# Refining a minibinder against a phage head-tail connector protein

The target is a phage gp6-like head-tail connector protein from Clostridium, and the binder is a helical miniprotein of 69 residues.

Target sequence: MITLEETKEWLRIDSDYEEDDNLLLSLIATSQIIIKTATGVPKNFEQNITLSDSEELSELYKMVQRVLITDLFNEKSTENKALTSLYTQLELEYRRCLNNAKS

Starting binder: GRKKREEILSMLEVLLEGLEKNPSDEDELEEFKRYLERRASSSSSSTSSFDEYVISIIRYIIRRARRRS

Co-folded model of the target and the binder:
């Protein structure tokens, strides 16, 4: 899904600066399980929905993941109230996509 | 630091994976949250914000799990 290089781009880390690589890989993996547990949306959600819906939902998923990774990487971040709304939005949009794929 | 964050994230991942397989495992997640709360309250620096952020994530997940059970 998301790559280490994409994550570095999000965080403005040079691609040849490897000191954070293990932390970033940990953030990628942990963010996926957080999202799955918080919303029910699995990391491979595109297997369950239409291609068109997958393209739309992917943008929202990546937005939630980017917020999580950025906040967990930045030691000055505290609770992000926007996350509660984003979790709800992602969960509801996924349910909508699942319903579309069944009908 | 970096290593400490990796350790906390690894434990969170294990606990969340366990919770998905067995919802009754929320007690272990609650215990981990309380450990982080004690760690955050005893810190004299702003580096406790990572702990507080993780606590907020755990709180949301436990609340959601209780609504679904």
């Amino acid at each position: 899904m998301i790559t280490l290089e994409e994550t570095k781009e999000w965080l403005r880390i040079d691609s040849d600066y490897e000191e954070d690589d293990n932390l970033l890989l940990s953030l990628i993996a942990t963010s996926q399980i957080i999202i799955k547990t918080a919303t029910g949306v699995p990391k491979n959600f595109e297997q369950n929905i239409t291609l068109s819906d997958s393209e739309e939902l992917s943008e929202l998923y990546k937005m939630v993941q980017r917020v999580l990774i950025t906040d967990l990487f930045n030691e000055k971040s505290t609770e992000n109230k926007a996350l509660t709304s984003l979790y709800t939005q992602l969960e509801l949009e996924y349910r909508r996509c699942l319903n579309n794929a069944k009908s | 630091g970096r290593k400490k964050r990796e350790e906390i994230l690894s434990m969170l991942e294990v606990l969340l994976e366990g919770l998905e397989k067995n919802p009754s495992d929320e007690d272990e997640l609650e215990e981990f949250k309380r450990y982080l709360e004690r760690r955050a309250s005893s810190s004299s620096s702003s580096t406790s914000s990572f702990d507080e952020y993780v606590i907020s994530i755990i709180r949301y997940i436990i609340r959601r799990a209780r609504r679904r059970s």

The binder lays its first and third helices against the target. On helix 1, R2 and R5 form salt bridges with target D20 and E75, while L9, L12 and L16 cover target L27, T30, I33 and I34. On helix 3, F50 and Y53 meet target L72, Y60 rests against target Y87, and R64 and R68 pair with target E91.

All structures, and all gains or losses in binding, are computed rather than measured. Each round makes replacements in the template, meaning the best design so far, and only an improvement is carried forward.

## Round 1: E13L+E20K

Swap in E13L+E20K and the design ends up a weaker predicted binder. On helix 1, L13 keeps the contact with target I33 and adds A29. K20, however, gives up the hydrogen bond to target T37 and only grazes K36. That lost bond may outweigh the extra nonpolar contact.

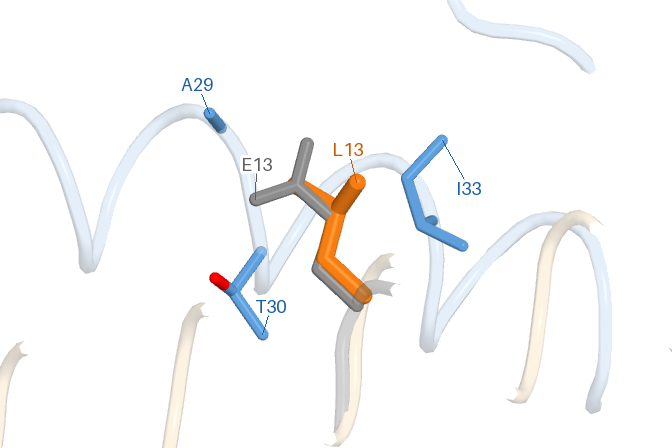
E13L beside target A29, T30 and I33, with the old side chain gray, the new one orange and target residues blue. In every panel, a dashed line is a polar contact in that particular model; a bond that most other predictions lack is treated as absent in the text.

## Round 2: R5E+L9H+F50I

Once R5E+L9H+F50I is made, the binder is expected to grip far more loosely than the template does. No reliable pose emerges, so the explanation is an inference. E5 would face the like charge of target E75, H9 brings polarity beside target L27, and I50 removes the ring lying on target L72.

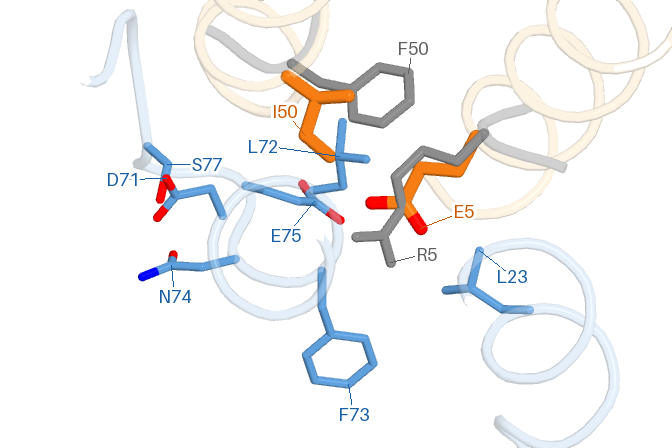
R5E and F50I laid onto the template's pose, near target L23, L72, F73 and E75.

## Round 3: R2S+E52R

The modelled R2S+E52R variant seems to bind less strongly than the template. The short S2 touches target L23 but loses the salt bridge to D20 and the hydrogen bond to the E19 backbone. Binder position 52 makes little contact before or after, so the loss at the start of helix 1 is the likelier cause.

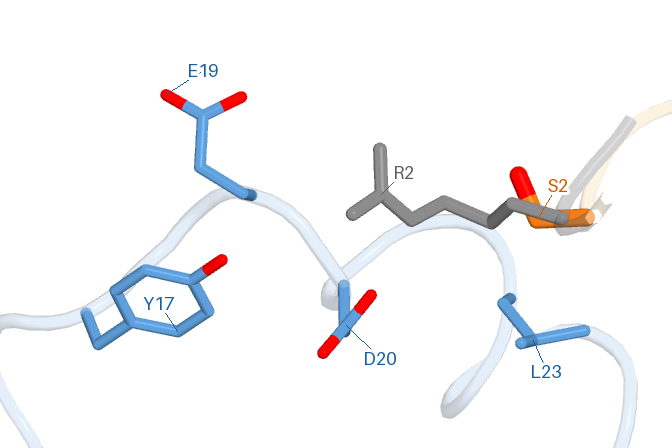
R2S beside target Y17, E19, D20 and L23.

## Round 4: I57F+I61S

With I57F+I61S, predicted binding weakens sharply. On helix 3, the larger F57 spreads from target I34 onto T37 and A38, which the small S61 largely vacates. Binder L12 and L16 lose target I34, and binder Y53 shifts its hydrogen bond from target D71 to Y87. The new shapes may disturb a close fit shared by both helices.

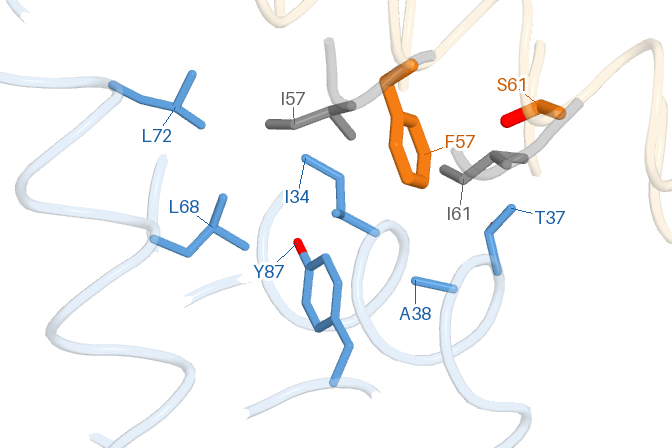
I57F+I61S near target I34, T37 and A38.

## Round 5: R2K+E20P+E52K

Variant R2K+E20P+E52K is predicted to be strongly affinity-lowering. K2 preserves the polar links to target E19 and D20, and K52 only brushes target S77. P20 loses the hydrogen bond to target T37. Proline also lacks a backbone amide hydrogen, so it may distort helix 1.

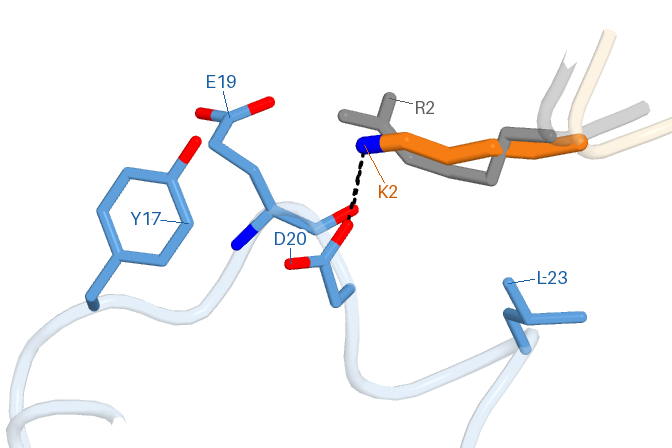
R2K beside target Y17, E19, D20 and L23.

## Round 6: R5P+L9M+R68Q

Swap in R5P+L9M+R68Q and the result is a much weaker predicted binder, with no dependable pose. The replacements remove the charges that pair with target E75 and E91 and change the side chain facing target L27. Proline within helix 1 is a plausible culprit, though its effect is not isolated.

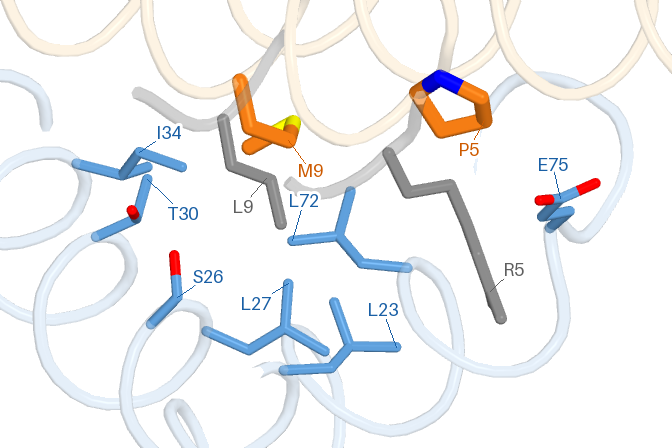
L9M and R5P near target L23, L27, T30 and E75.

## Round 7: E13R+E20N

Once E13R+E20N is made, the binder is predicted to grip more tightly than the template does. Where E13 only leans on target I33, R13 also lies along A29 and T30 and hydrogen-bonds to S26 and T30. Arginine's long stem and polar tip appear to suit this mixed surface. N20 keeps the hydrogen bond to target T37 and nestles against it. Both replacements enter the template.

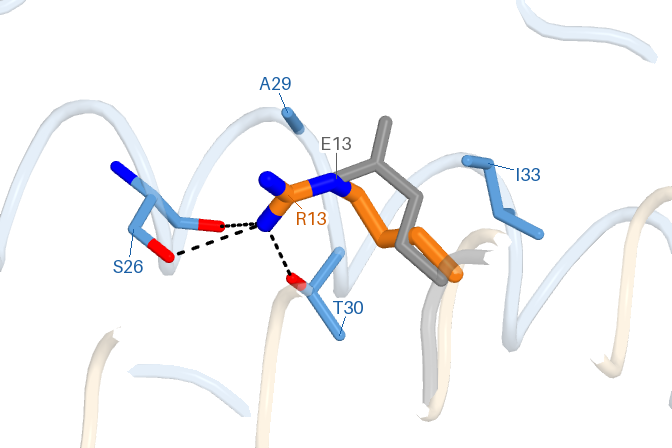
E13R beside target S26, A29, T30 and I33.

## Round 8: R2N+R59D

The modelled R2N+R59D variant seems to bind about as strongly as the new template. N2 trades the salt bridge with target D20 for a hydrogen bond, suggesting that a neutral polar contact can serve here. Binder position 59 has no lasting target contact in either form. The template is unchanged.

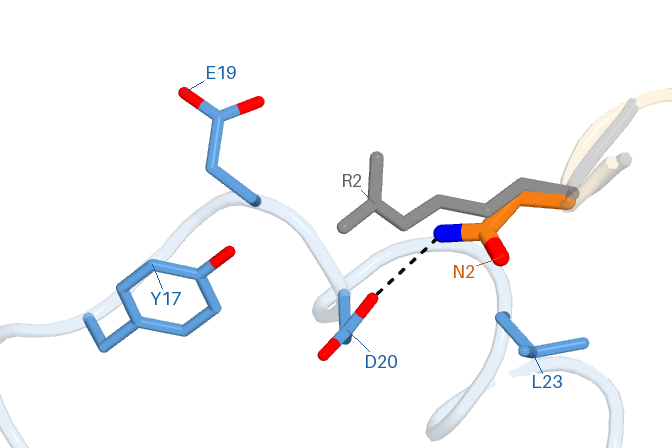
R2N beside target Y17, E19, D20 and L23.

## Round 9: E17Q+F50L+Y60F

With E17Q+F50L+Y60F, computed binding weakens greatly. The binder shifts position, and all three sites lose their partners: Q17 leaves target I33, L50 leaves target L72, and F60 leaves target A38, T84 and Y87. Replacements that look mild can together unseat a pose, although the contacts do not reveal which is responsible.

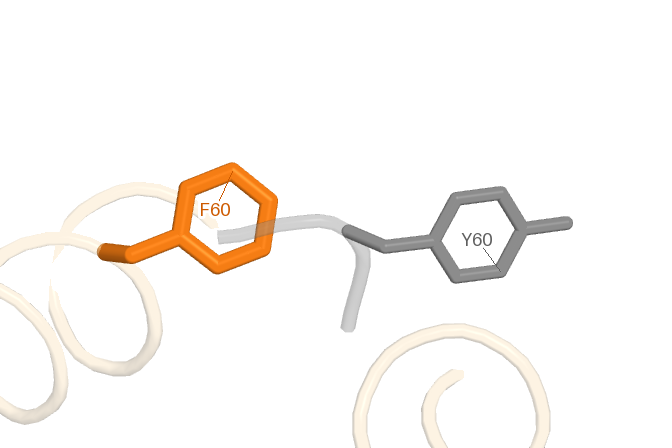
Y60F with the old binder laid onto the new pose, where no target residue is near enough to draw.

## Round 10: R2E+Y60F

Variant R2E+Y60F is computed to be affinity-lowering. This time F60 retains the tyrosine's contacts with target A38, T84 and Y87. E2 puts a negative charge near target D20, and binder E6 loses its hold on target N22 and L23. Repulsion at the start of helix 1 is the more evident explanation.

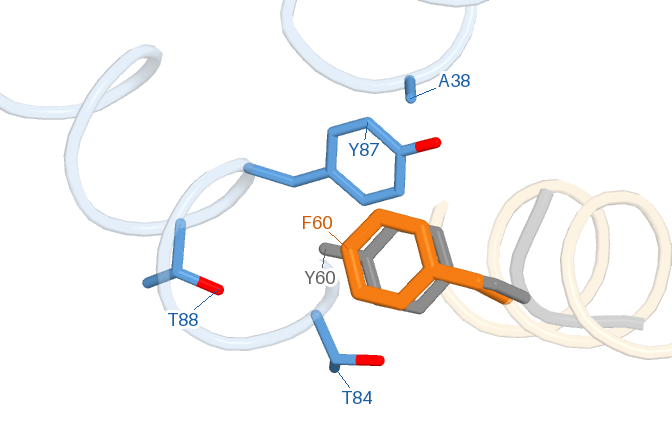
Y60F beside target A38, T84, Y87 and T88.

## Round 11: E6D+L12I+Y53S

Swap in E6D+L12I+Y53S and the binder ends up far weaker in prediction, without a trustworthy pose. Y53 hydrogen-bonds to target D71 and spans L72 and the loop from S77 to N80, an area serine is too small to cover. Shortening E6 and reshaping L12 may also cost contact with target L23 and I34.

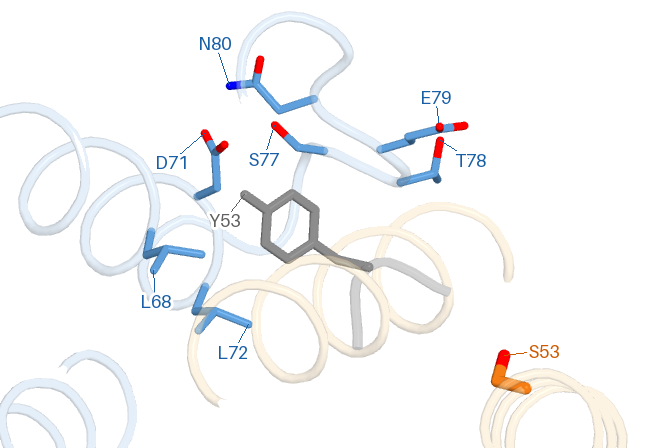
Y53S laid onto the template's pose, near target D71, L72 and S77 to N80.

## Round 12: R5K+Y60W+R64F

Once R5K+Y60W+R64F is made, the expected grip is much looser than the template's. K5 keeps the salt bridge to target E75 but loses the hydrogen bonds to the L72 and F73 backbone. F64 forfeits both the salt bridge to target E91 and the backbone bonds to T37 and A38. W60 adds a hydrogen bond to target T84, apparently too little to compensate.

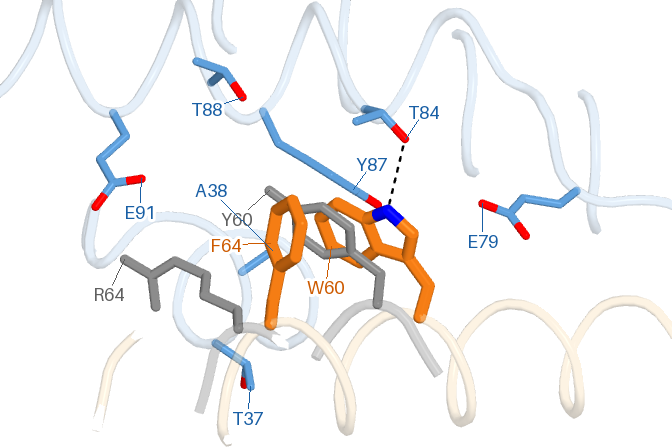
Y60W and R64F near target T37, A38, T84, Y87 and E91.

## Round 13: L9W+E52S+Y53T

The modelled L9W+E52S+Y53T variant seems to bind far less strongly than the template, and its placement is uncertain. Tryptophan may crowd target L27 and T30, while S52 and T53 offer less surface to the target loop around T78. As in round 11, losing the Y53 ring is a reasonable suspect.

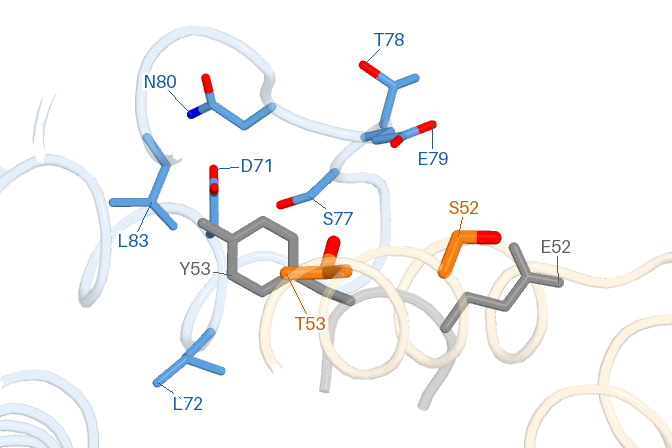
Y53T and E52S near target D71, L72, T78 and E79.

## Round 14: S49N+V54L+S56T

With S49N+V54L+S56T, predicted binding improves. Each of these helix 3 side chains grows a little. N49 hydrogen-bonds to the backbone of target E75 and settles against E75 and T78, which serine only skims. L54 reaches target L72 more fully than valine, and T56 stays on target E79. Filling small gaps probably helps, even though binder L12 loses target I34. All three replacements join the template.

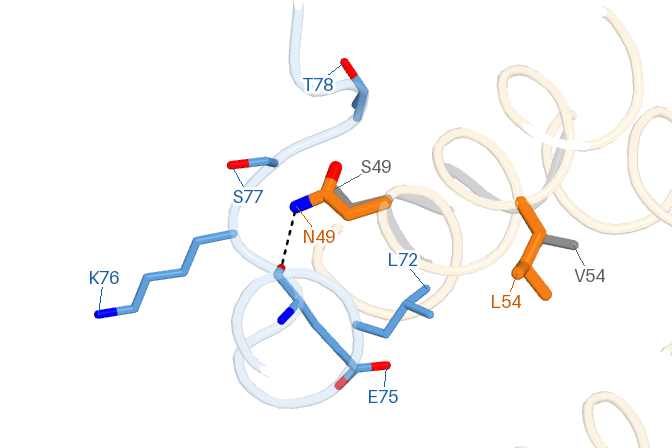
S49N and V54L near target L72 and E75 to T78.

## Round 15: R13L+E17K

Variant R13L+E17K is predicted to lower affinity. L13 still touches target A29 and I33 but cannot make arginine's hydrogen bonds to S26 and T30. K17 remains on target I33, which points to the lost bonds as the likely cost.

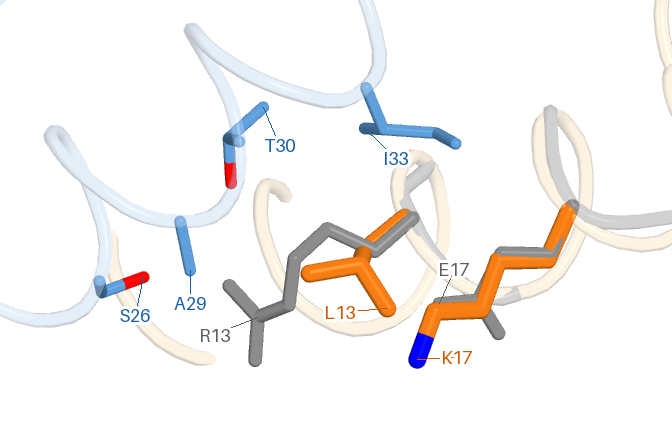
R13L+E17K beside target S26, A29, T30 and I33.

## Round 16: R5Q+R64M

Swap in R5Q+R64M and the design becomes a weaker predicted binder. Q5 hydrogen-bonds to target E75 but loses the salt bridge and the backbone bonds to L72 and F73. M64 lets go of target A38 and E91. Neutral side chains seem unable to fill arginine's double role.

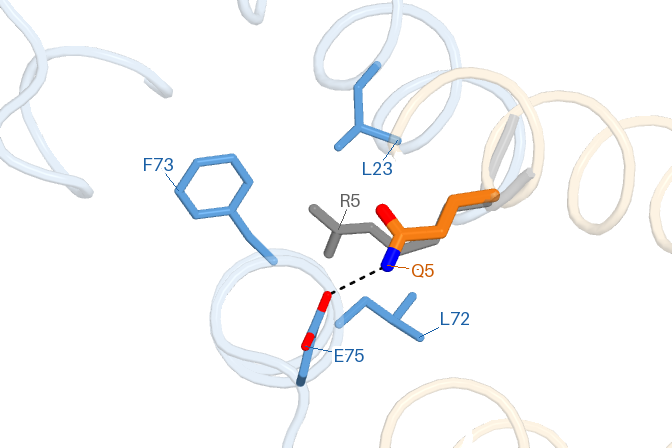
R5Q beside target L23, L72, F73 and E75.

## The resulting design

The best design is the round 14 template, E13R+E20N+S49N+V54L+S56T. It is predicted to bind far better than the starting design, with a confidently modelled interface.

Final binder: GRKKREEILSMLRVLLEGLNKNPSDEDELEEFKRYLERRASSSSSSTSNFDEYLITIIRYIIRRARRRS

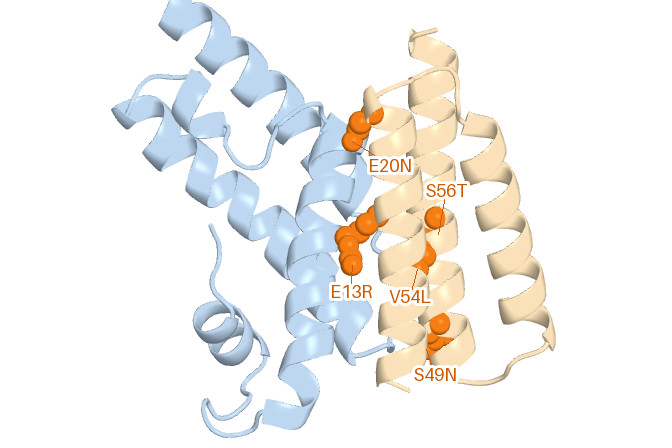
The final complex, with the target pale blue, the binder pale orange and side chains that differ from the start as orange spheres.

## What this target wants from a binder

Every round combines replacements, so preferences at single positions are inferences. On helix 1, the predictions favor arginine at 5, for target E75 and the nearby backbone, and at 13, for target S26 and T30. They also favor hydrogen-bonding partners for target D20 at position 2 and for target T37 at position 20, with leucines at 9 and 16 covering the surface between.

On helix 3, they favor aromatic rings at 50, 53 and 60, especially tyrosine at 53, along with isoleucines at 57 and 61 and arginine at 64 facing target E91. The modestly enlarged set of N49, L54 and T56 suits target L72 and the loop beyond it.

The predictions argue against proline in helix 1, acidic side chains facing target D20 or E75, small residues at 53, and large size changes at 9, 57 and 61. They also discourage trading arginine's hydrogen bonds for nonpolar contact alone.